# Edits to a minibinder against an ABC transporter domain-containing protein

The target was an ABC transporter domain-containing protein from the Terrabacteria group.

Target sequence: MREEEFFLSLKVTENLRLGGFSNNGAVKENMERVFDLFPILKKRAKNISGYLFGGEQQMLAIGRALMSDPKYLLFDEPSLGLAPKLVEQISELIVEINSQGVTVLLVEQNANMALKISSHGYIMETGNIVMDNPSEKLMQDKDVQEFYLGLNAEGTERKSFKDVKHYKRKKRWLS

Starting binder sequence: MPGFASLSREEAKALLKKLEEILKKLGDKNVAVVPPRPKEEDGKAFVVLLFNQNEEERKIISKILKKS

This is the structural model for those sequences.
């Protein structure tokens, strides 16, 4: 948190350069790649990062991470607190980043949109992986639909996880 | 105590940190983490979603996640 406040006092370009610290010789190239992915960051390149809107700050955080030229990019709840339109934009960027050869892994609480575009999914419950399936299969699983996507058997009503009778039967996939 | 009471922010952070550490040992390239936006939230079930490059990579990641 306090580290994030420090980054907000820096210009967009300064933020990006710090992300590229381990790759000094590639900073210019990586910054151009980030600007291609996030044109708004190029437009705001000399602005103080704290004055960016929340969606722009999220794009900057992603851009800063990309400056290290990662093979693996790990997101901790990237959609948290973002408007639905912005979630869609971030999801599209993740697909583009992945298409460029970057392996991406997301931890999400609201998985509907990201599950539709990801390759494979893991459901965690009480600190354990309880399902390990292609995302396509997870989306079709009735238990997943009810417990993690907010659908009932009719697909029109949400039930609390505590009220769903078959939750206890789902524990059999823990073994 | 029901399974729905579910993952905490601390558990999610620990998972990603462990994954980052293991992947750095296995790979010849950097692992980068995009942290969450600053927010006060607690205890929910998580879905971990993978955009892999190939099946071999998926299998490696699956093994790492199941051991955590």
């Amino acid at each position: 948190m306090r580290e994030e406040e420090f980054f907000l006092s820096l210009k967009v370009t300064e933020n990006l350069r710090l992300g590229g610290f381990s790759n000094n010789g590639a900073v210019k190239e990586n910054m151009e790649r980030v600007f291609d992915l996030f044109p708004i960051l190029k437009k705001r390149a000399k602005n103080i990062s704290g004055y960016l809107f929340g969606g722009e700050q999220q794009m900057l955080a992603i851009g800063r991470a990309l400056m290290s030229d990662p093979k693996y990019l790990l997101f901790d709840e990237p959609s948290l607190g973002l408007a639905p339109k912005l979630v869609e934009q971030i999801s599209e960027l993740i697909v583009e980043i992945n298409s460029q050869g970057v392996t991406v892994l997301l931890v999400e609480q609201n998985a509907n949109m990201a599950l539709k575009i990801s390759s494979h999914g893991y459901i965690m419950e009480t600190g354990n992986i309880v399902m390990d399936n292609p995302s396509e299969k997870l989306m079709q699983d009735k238990d997943v639909q009810e417990f993690y996507l907010g659908l009932n058997a009719e697909g029109t009503e949400r039930k609390s996880f505590k009220d769903v009778k078959h939750y206890k039967r789902k524990k059999r996939w823990l073994s | 105590m029901p399974g729905f009471a579910s993952l905490s922010r601390e558990e999610a952070k620990a998972l990603l940190k462990k994954l980052e550490e293991i992947l750095k040992k296995l790979g010849d390239k950097n692992v980068a983490v995009v942290p969450p936006r600053p927010k006060e939230e607690d205890g929910k079930a998580f879905v971990v979603l993978l955009f892999n490059q190939n099946e071999e990579e998926r299998k490696i990641i699956s093994k790492i996640l199941k051991k955590s």

All structures and binding outcomes described here were predicted by computation, and none was measured experimentally.

## L19F

With L19F in the binder's first helix, the modelled interface deteriorated. Phenylalanine touched target L105 just as leucine had, while binder V48 lost contact with target Y122, and binder L50 with target S119 and H120. The ring may have been too bulky for this site. The starting sequence remained the working design.

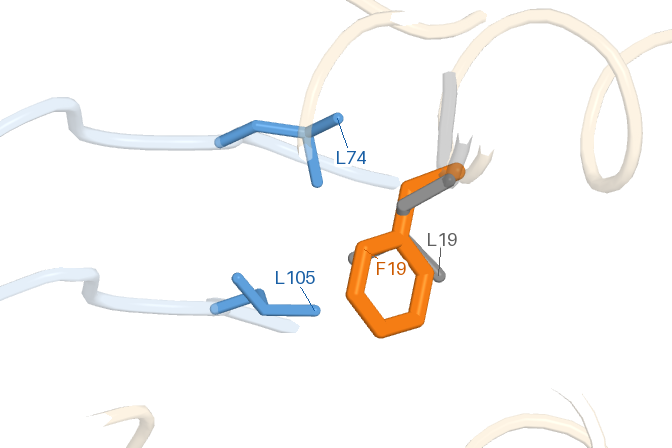
L19F beside target L74 and L105, with the old side chain in gray, the new one in orange and target residues in blue. Dashes in these pictures mark polar contacts in a single prediction; the text follows the consensus of the predictions, so the two can differ.

## G3A and E57D

Combining G3A and E57D left the modelled interface essentially unchanged. Near the binder's N-terminus, alanine lost glycine's faint contact with target E125. In the second helix, the shorter aspartate kept the hydrogen bond to target T103 and added one to Y72, but no longer packed against T103. Neither edit was kept.

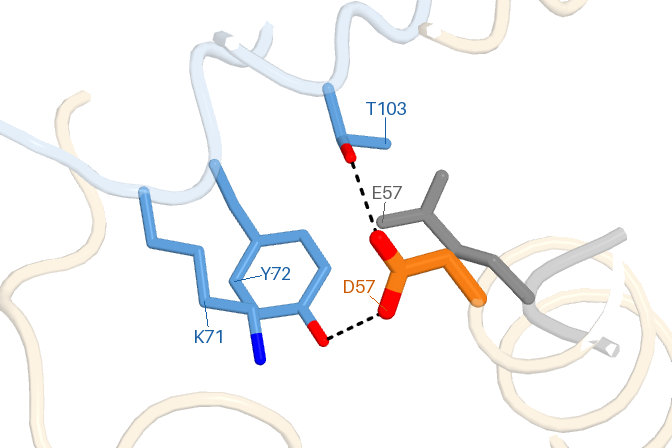
E57D with target K71, Y72 and T103.

## L15A

The modelled interface deteriorated with L15A, in the first helix. Alanine still reached target M124, but binder K44, V48 and L50 lost packing against target Q109, Y122 and H120, respectively. The larger leucine may have helped support the binder's second strand, and it stayed in the working design.

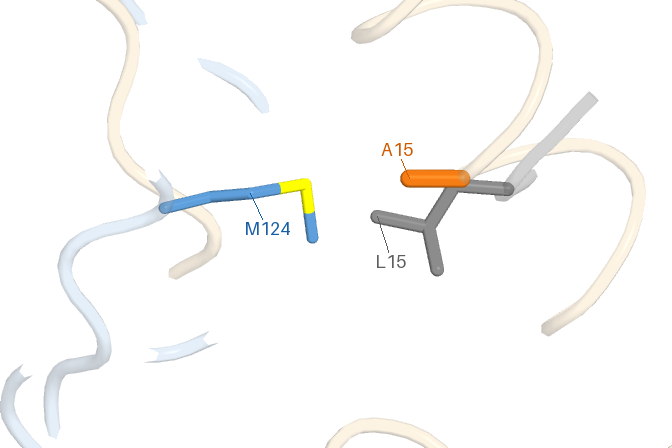
L15A next to target M124.

## K29E and R37I

The loop edits K29E and R37I made little difference to the modelled interface. Glutamate lost the lysine's contact with target K71. Arginine had hydrogen-bonded to the backbone of target G54 and touched L82, whereas isoleucine lay against target Q57, Q58 and A61. This exchange of polar for nonpolar contact was not carried forward.

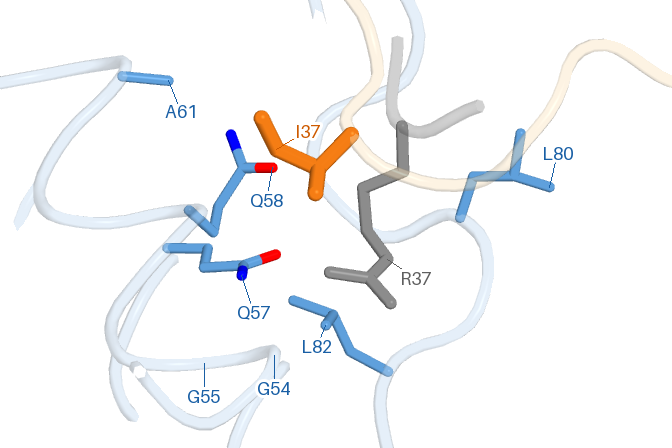
R37I among target G54, Q57, Q58, A61 and L82.

## F4Y

After F4Y, in the N-terminal loop, the modelled interface was about the same. Phenylalanine had rested against target F161, whereas tyrosine found no stable partner, and binder L7 lost contact with target M124. These contacts apparently contributed little. The edit was not retained.

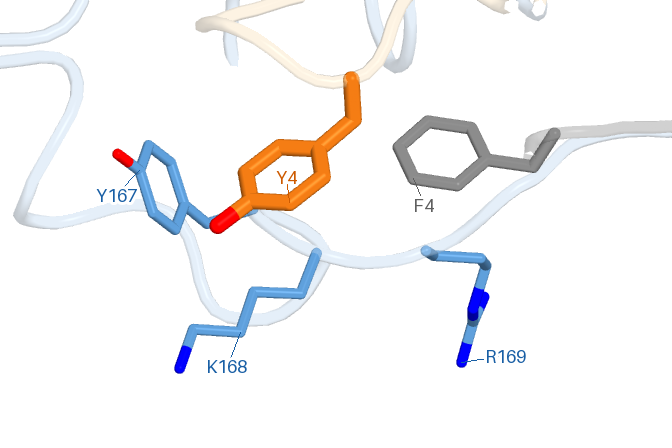
F4Y near target Y167, K168 and R169, with the old binder superimposed on the new pose.

## A32S and P38F

A32S with P38F produced no clear change in the modelled interface, although the binder shifted position. In the first strand, the small serine preserved backbone pairing with target Y72 and L74 and added hydrogen bonds to target S68 and the A65 backbone. In the following loop, proline had only grazed target E4, whereas phenylalanine met L80 and G81. Binder V47, however, lost its backbone bond to target E108. Both edits were set aside.

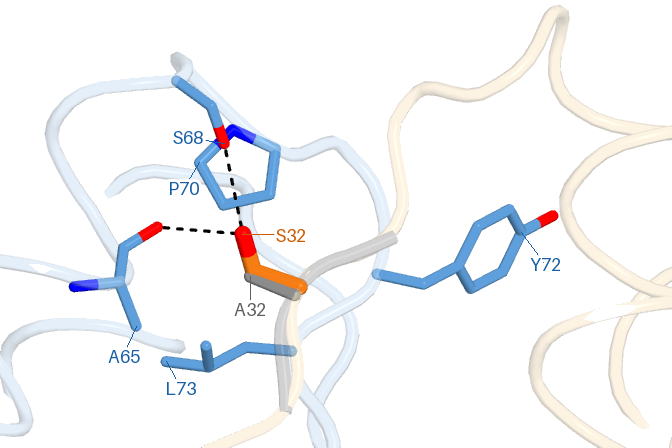
A32S with target A65, S68, P70, Y72 and L73.

## L49A

With L49A, in the second strand, the modelled interface improved. Leucine had contacted target L106, A111, A114 and L115. Alanine retained the A114 contact and the backbone bond to L106, and nearby binder V47 gained packing against target E108, L115 and I123. The smaller side chain probably let the strand settle more comfortably, outweighing a lost hydrogen bond between binder N52 and target S119. This variant became the working design.

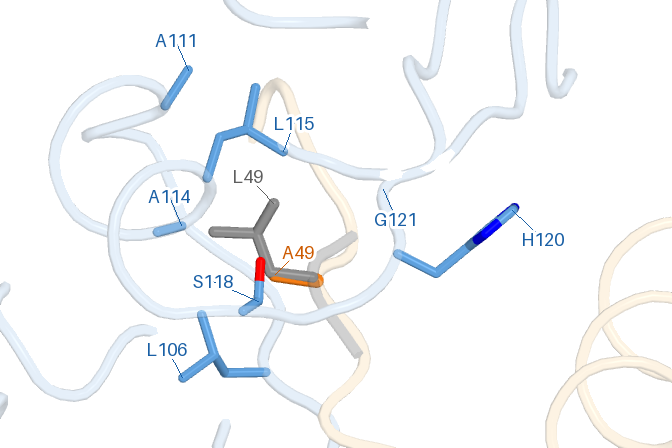
L49A facing target L106, A111, A114 and L115.

## F51Y and K66N

Introducing F51Y and K66N caused the modelled interface to deteriorate. At the end of the second strand, phenylalanine had occupied a largely hydrophobic pocket lined by target I94, N98, V104, L106, I117 and S118. Tyrosine lost this packing and made only a backbone hydrogen bond to target S119, perhaps because its hydroxyl was hard to bury. In the second helix, asparagine gave up the lysine's salt bridge to target D132. Either loss could have been responsible, and both edits were discarded.

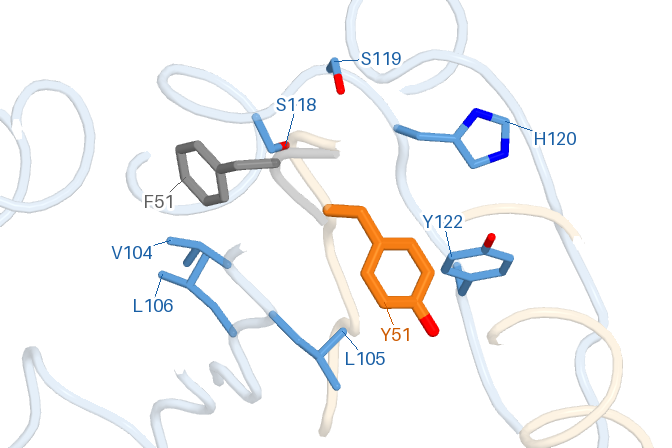
F51Y near target V104, L106, S118, S119 and H120.

## P35L and F46L

The modelled interface deteriorated sharply with P35L and F46L. Position 35, just beyond the first strand, made only marginal contact with either side chain, although losing proline could have loosened the loop. In the second strand, leucine kept the contact with target Q109, but its backbone paired with target M124 instead of E108. Binder R9 also lost its salt bridge to target D76. These changes did not clearly explain so large a decline, and the pair was dropped.

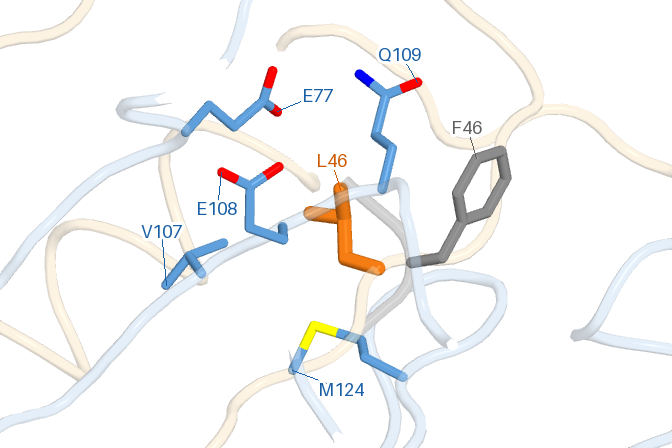
F46L with target E77, V107, E108, Q109 and M124.

## K29P and A32P

When K29P and A32P were made together, the modelled interface deteriorated. Proline at loop position 29 lost the contacts with target K71 and Y72. In the first strand, proline at position 32 still touched target A65 and P70 but lost the backbone bond to Y72, as expected for a residue without an amide hydrogen. Binder N30 also lost bonds to the backbone of target S68 and K71, suggesting a frayed strand end. Neither proline was adopted.

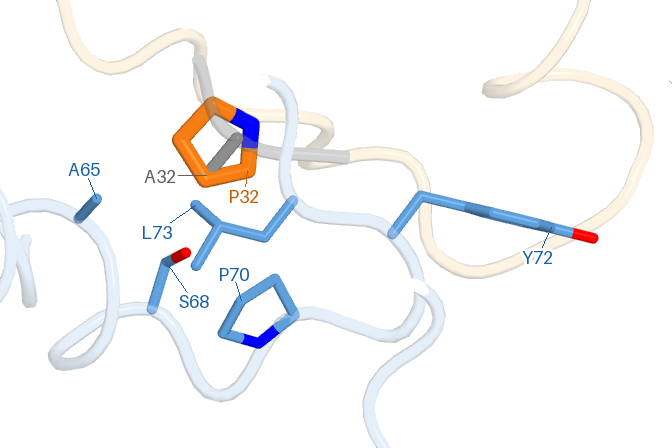
A32P beside target A65, P70, Y72 and L73.

## A12I and F51L

Together, A12I and F51L improved the modelled interface. In the first helix, isoleucine packed against target V107, which alanine had only brushed. At position 51, leucine stayed in the pocket around target I94, V104 and I117, exchanging contact with L106 for V95 and preserving the backbone bonds to N98 and V104. Binder A45 also gained contact with target E77 and E108. Both side chains plausibly suited their nonpolar surroundings, but their contributions were not separated. Both joined L49A in the working design.

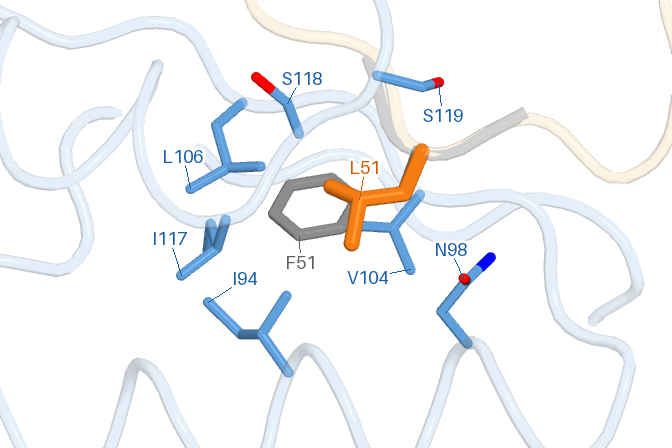
F51L among target I94, N98, V104, L106, I117 and S118.

## Q53F and R58K

With Q53F and R58K, the modelled interface deteriorated. In the loop after the second strand, glutamine had hydrogen-bonded to the backbone of target N98 and V102. Phenylalanine could not, and lay instead against target Y72, T103, V104 and L105. Binder L51 also lost its contact with target I94 and its bond to N98. In the second helix, lysine kept the arginine's contact with target H120 and added a backbone bond to Y122. The working design was unchanged.

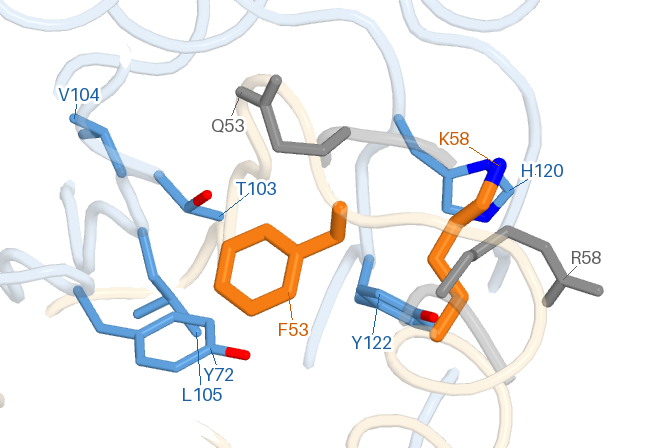
Q53F and R58K with target Y72, T103, V104, L105, H120 and Y122, with the old binder overlaid on the new pose.

## P38Y and F46M

The modelled interface held roughly steady with P38Y and F46M. Tyrosine in the loop reached target G81, replacing proline's slight contact with E4. Methionine in the second strand lost contact with target A111 but preserved packing against Q109 and Y148 and backbone pairing with E108 and M124. An aromatic ring therefore seemed dispensable at position 46. Neither edit was taken forward.

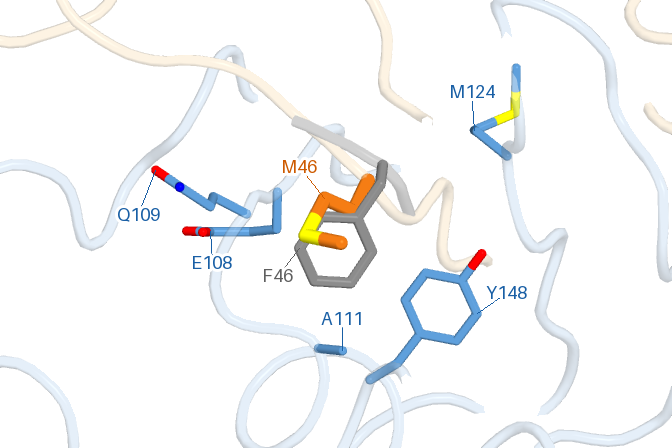
F46M with target E108, Q109, A111, M124 and Y148.

## A45T and Q53F

Pairing A45T with Q53F made the modelled interface deteriorate. Just before the second strand, alanine had sat against target E77, V107 and E108. The branched, polar threonine instead hydrogen-bonded to target E125 and touched Y148, while binder I12 lost contact with target V107. Phenylalanine again gave up the glutamine's hydrogen bonds, so the effect of A45T itself remained uncertain. The variant was discarded.

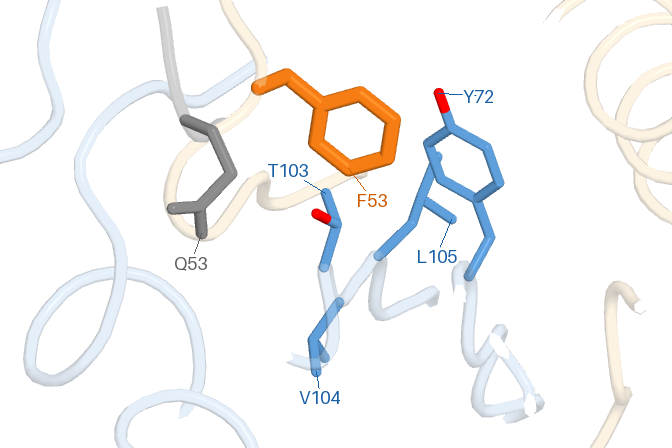
Q53F near target Y72, T103, V104 and L105, with the old binder superimposed on the new pose.

## A32L and L51W

A32L combined with L51W caused a large deterioration of the modelled interface, and the binder moved on the target. Leucine at position 32 still touched target L74 but lost backbone pairing with Y72 and L74, along with the A65 and P70 contacts. Tryptophan left the pocket around target I94 and I117 for T103, H120 and Y122. Either side chain may have been too large, and neither was kept.

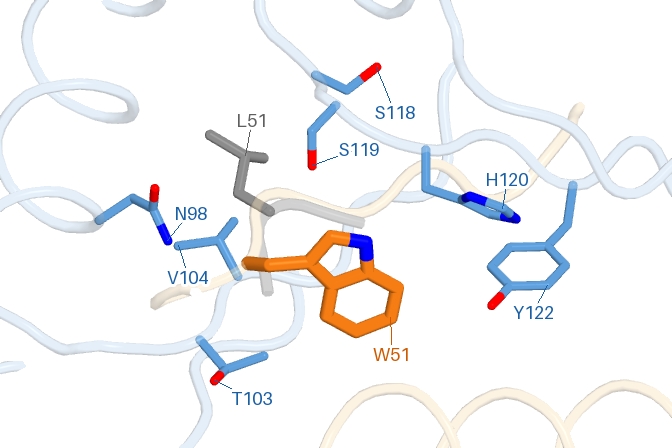
L51W with target N98, T103, V104, H120 and Y122.

## M1T and A5K

The N-terminal edits M1T and A5K had no appreciable effect on the modelled interface. Position 1 had no persistent target contact before or after. Lysine at position 5 formed a backbone hydrogen bond with target T126, replacing alanine's glancing contacts in that region. The working design stayed as it was.

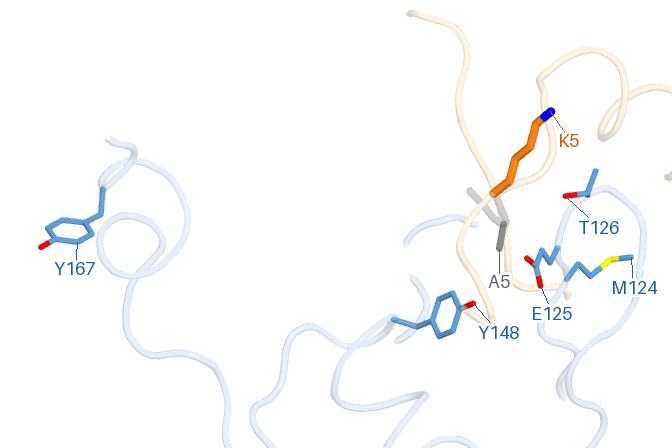
A5K near target M124, E125, T126, Y148 and Y167.

## Q53F

With Q53F alone, the modelled interface deteriorated. The ring again lay against target Y72, T103, V104 and L105, and binder L50 gained packing against target H120 and Y122. These additions apparently did not compensate for the glutamine's hydrogen bonds to the backbone of target N98 and V102. The edit was not kept, and it may also account for the decline in both paired variants that contained it.

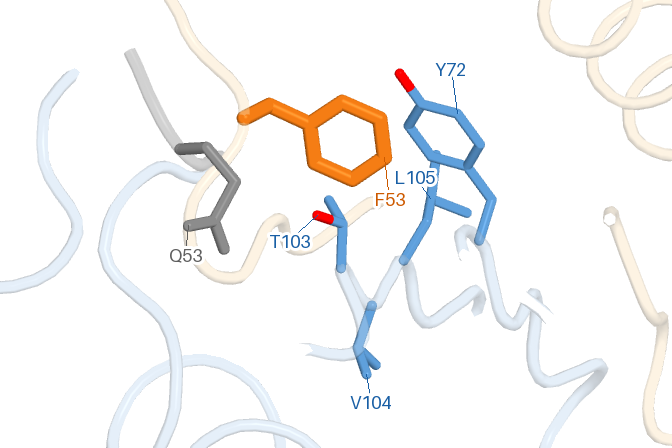
Q53F beside target Y72, T103, V104 and L105, with the old binder overlaid on the new pose.

## The final design and what the target favors

The best design carried A12I, L49A and F51L. Its modelled interface was confidently predicted and greatly improved over the starting one.

Final binder sequence: MPGFASLSREEIKALLKKLEEILKKLGDKNVAVVPPRPKEEDGKAFVVALLNQNEEERKIISKILKKS

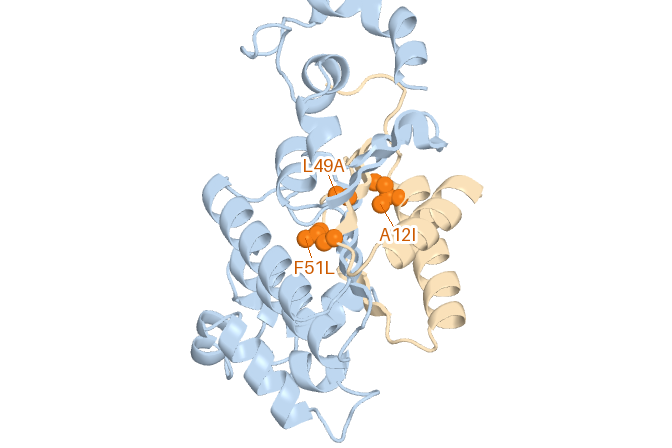
The final complex, with the target in pale blue, the binder in pale orange and side chains that differ from the start as orange spheres.

The predictions favored a binder anchored by backbone pairing. Binder residues 30–34 paired with the target stretch from K71 to D76, while residues 46–51 paired with target V104–E108 on one side and S119–M124 on the other. Along these strands, the models favored alanine at binder position 49 and a hydrophobic side chain of moderate size at 51, where leucine filled the pocket around target I94 and I117. They were compatible with alanine or serine at 32, and phenylalanine or methionine at 46.

In the binder's first helix, the predictions favored aliphatic side chains: leucine at 15 and 19 and, tested only alongside F51L, isoleucine at 12. At 53 they favored glutamine, which could hydrogen-bond to the target backbone. Salt bridges from binder R9 to target D76 and E77, and from binder K66 to target D132, were present in the final model but were never tested individually.

The predictions argued most directly against L15A, L19F, Q53F and a return to leucine at 49. With less certainty, because the edits came in pairs, they disfavored proline or leucine at 32, tyrosine or tryptophan at 51, and P35L combined with F46L. Overall, they favored side chains that fitted without disturbing strand pairing over those that simply added bulk.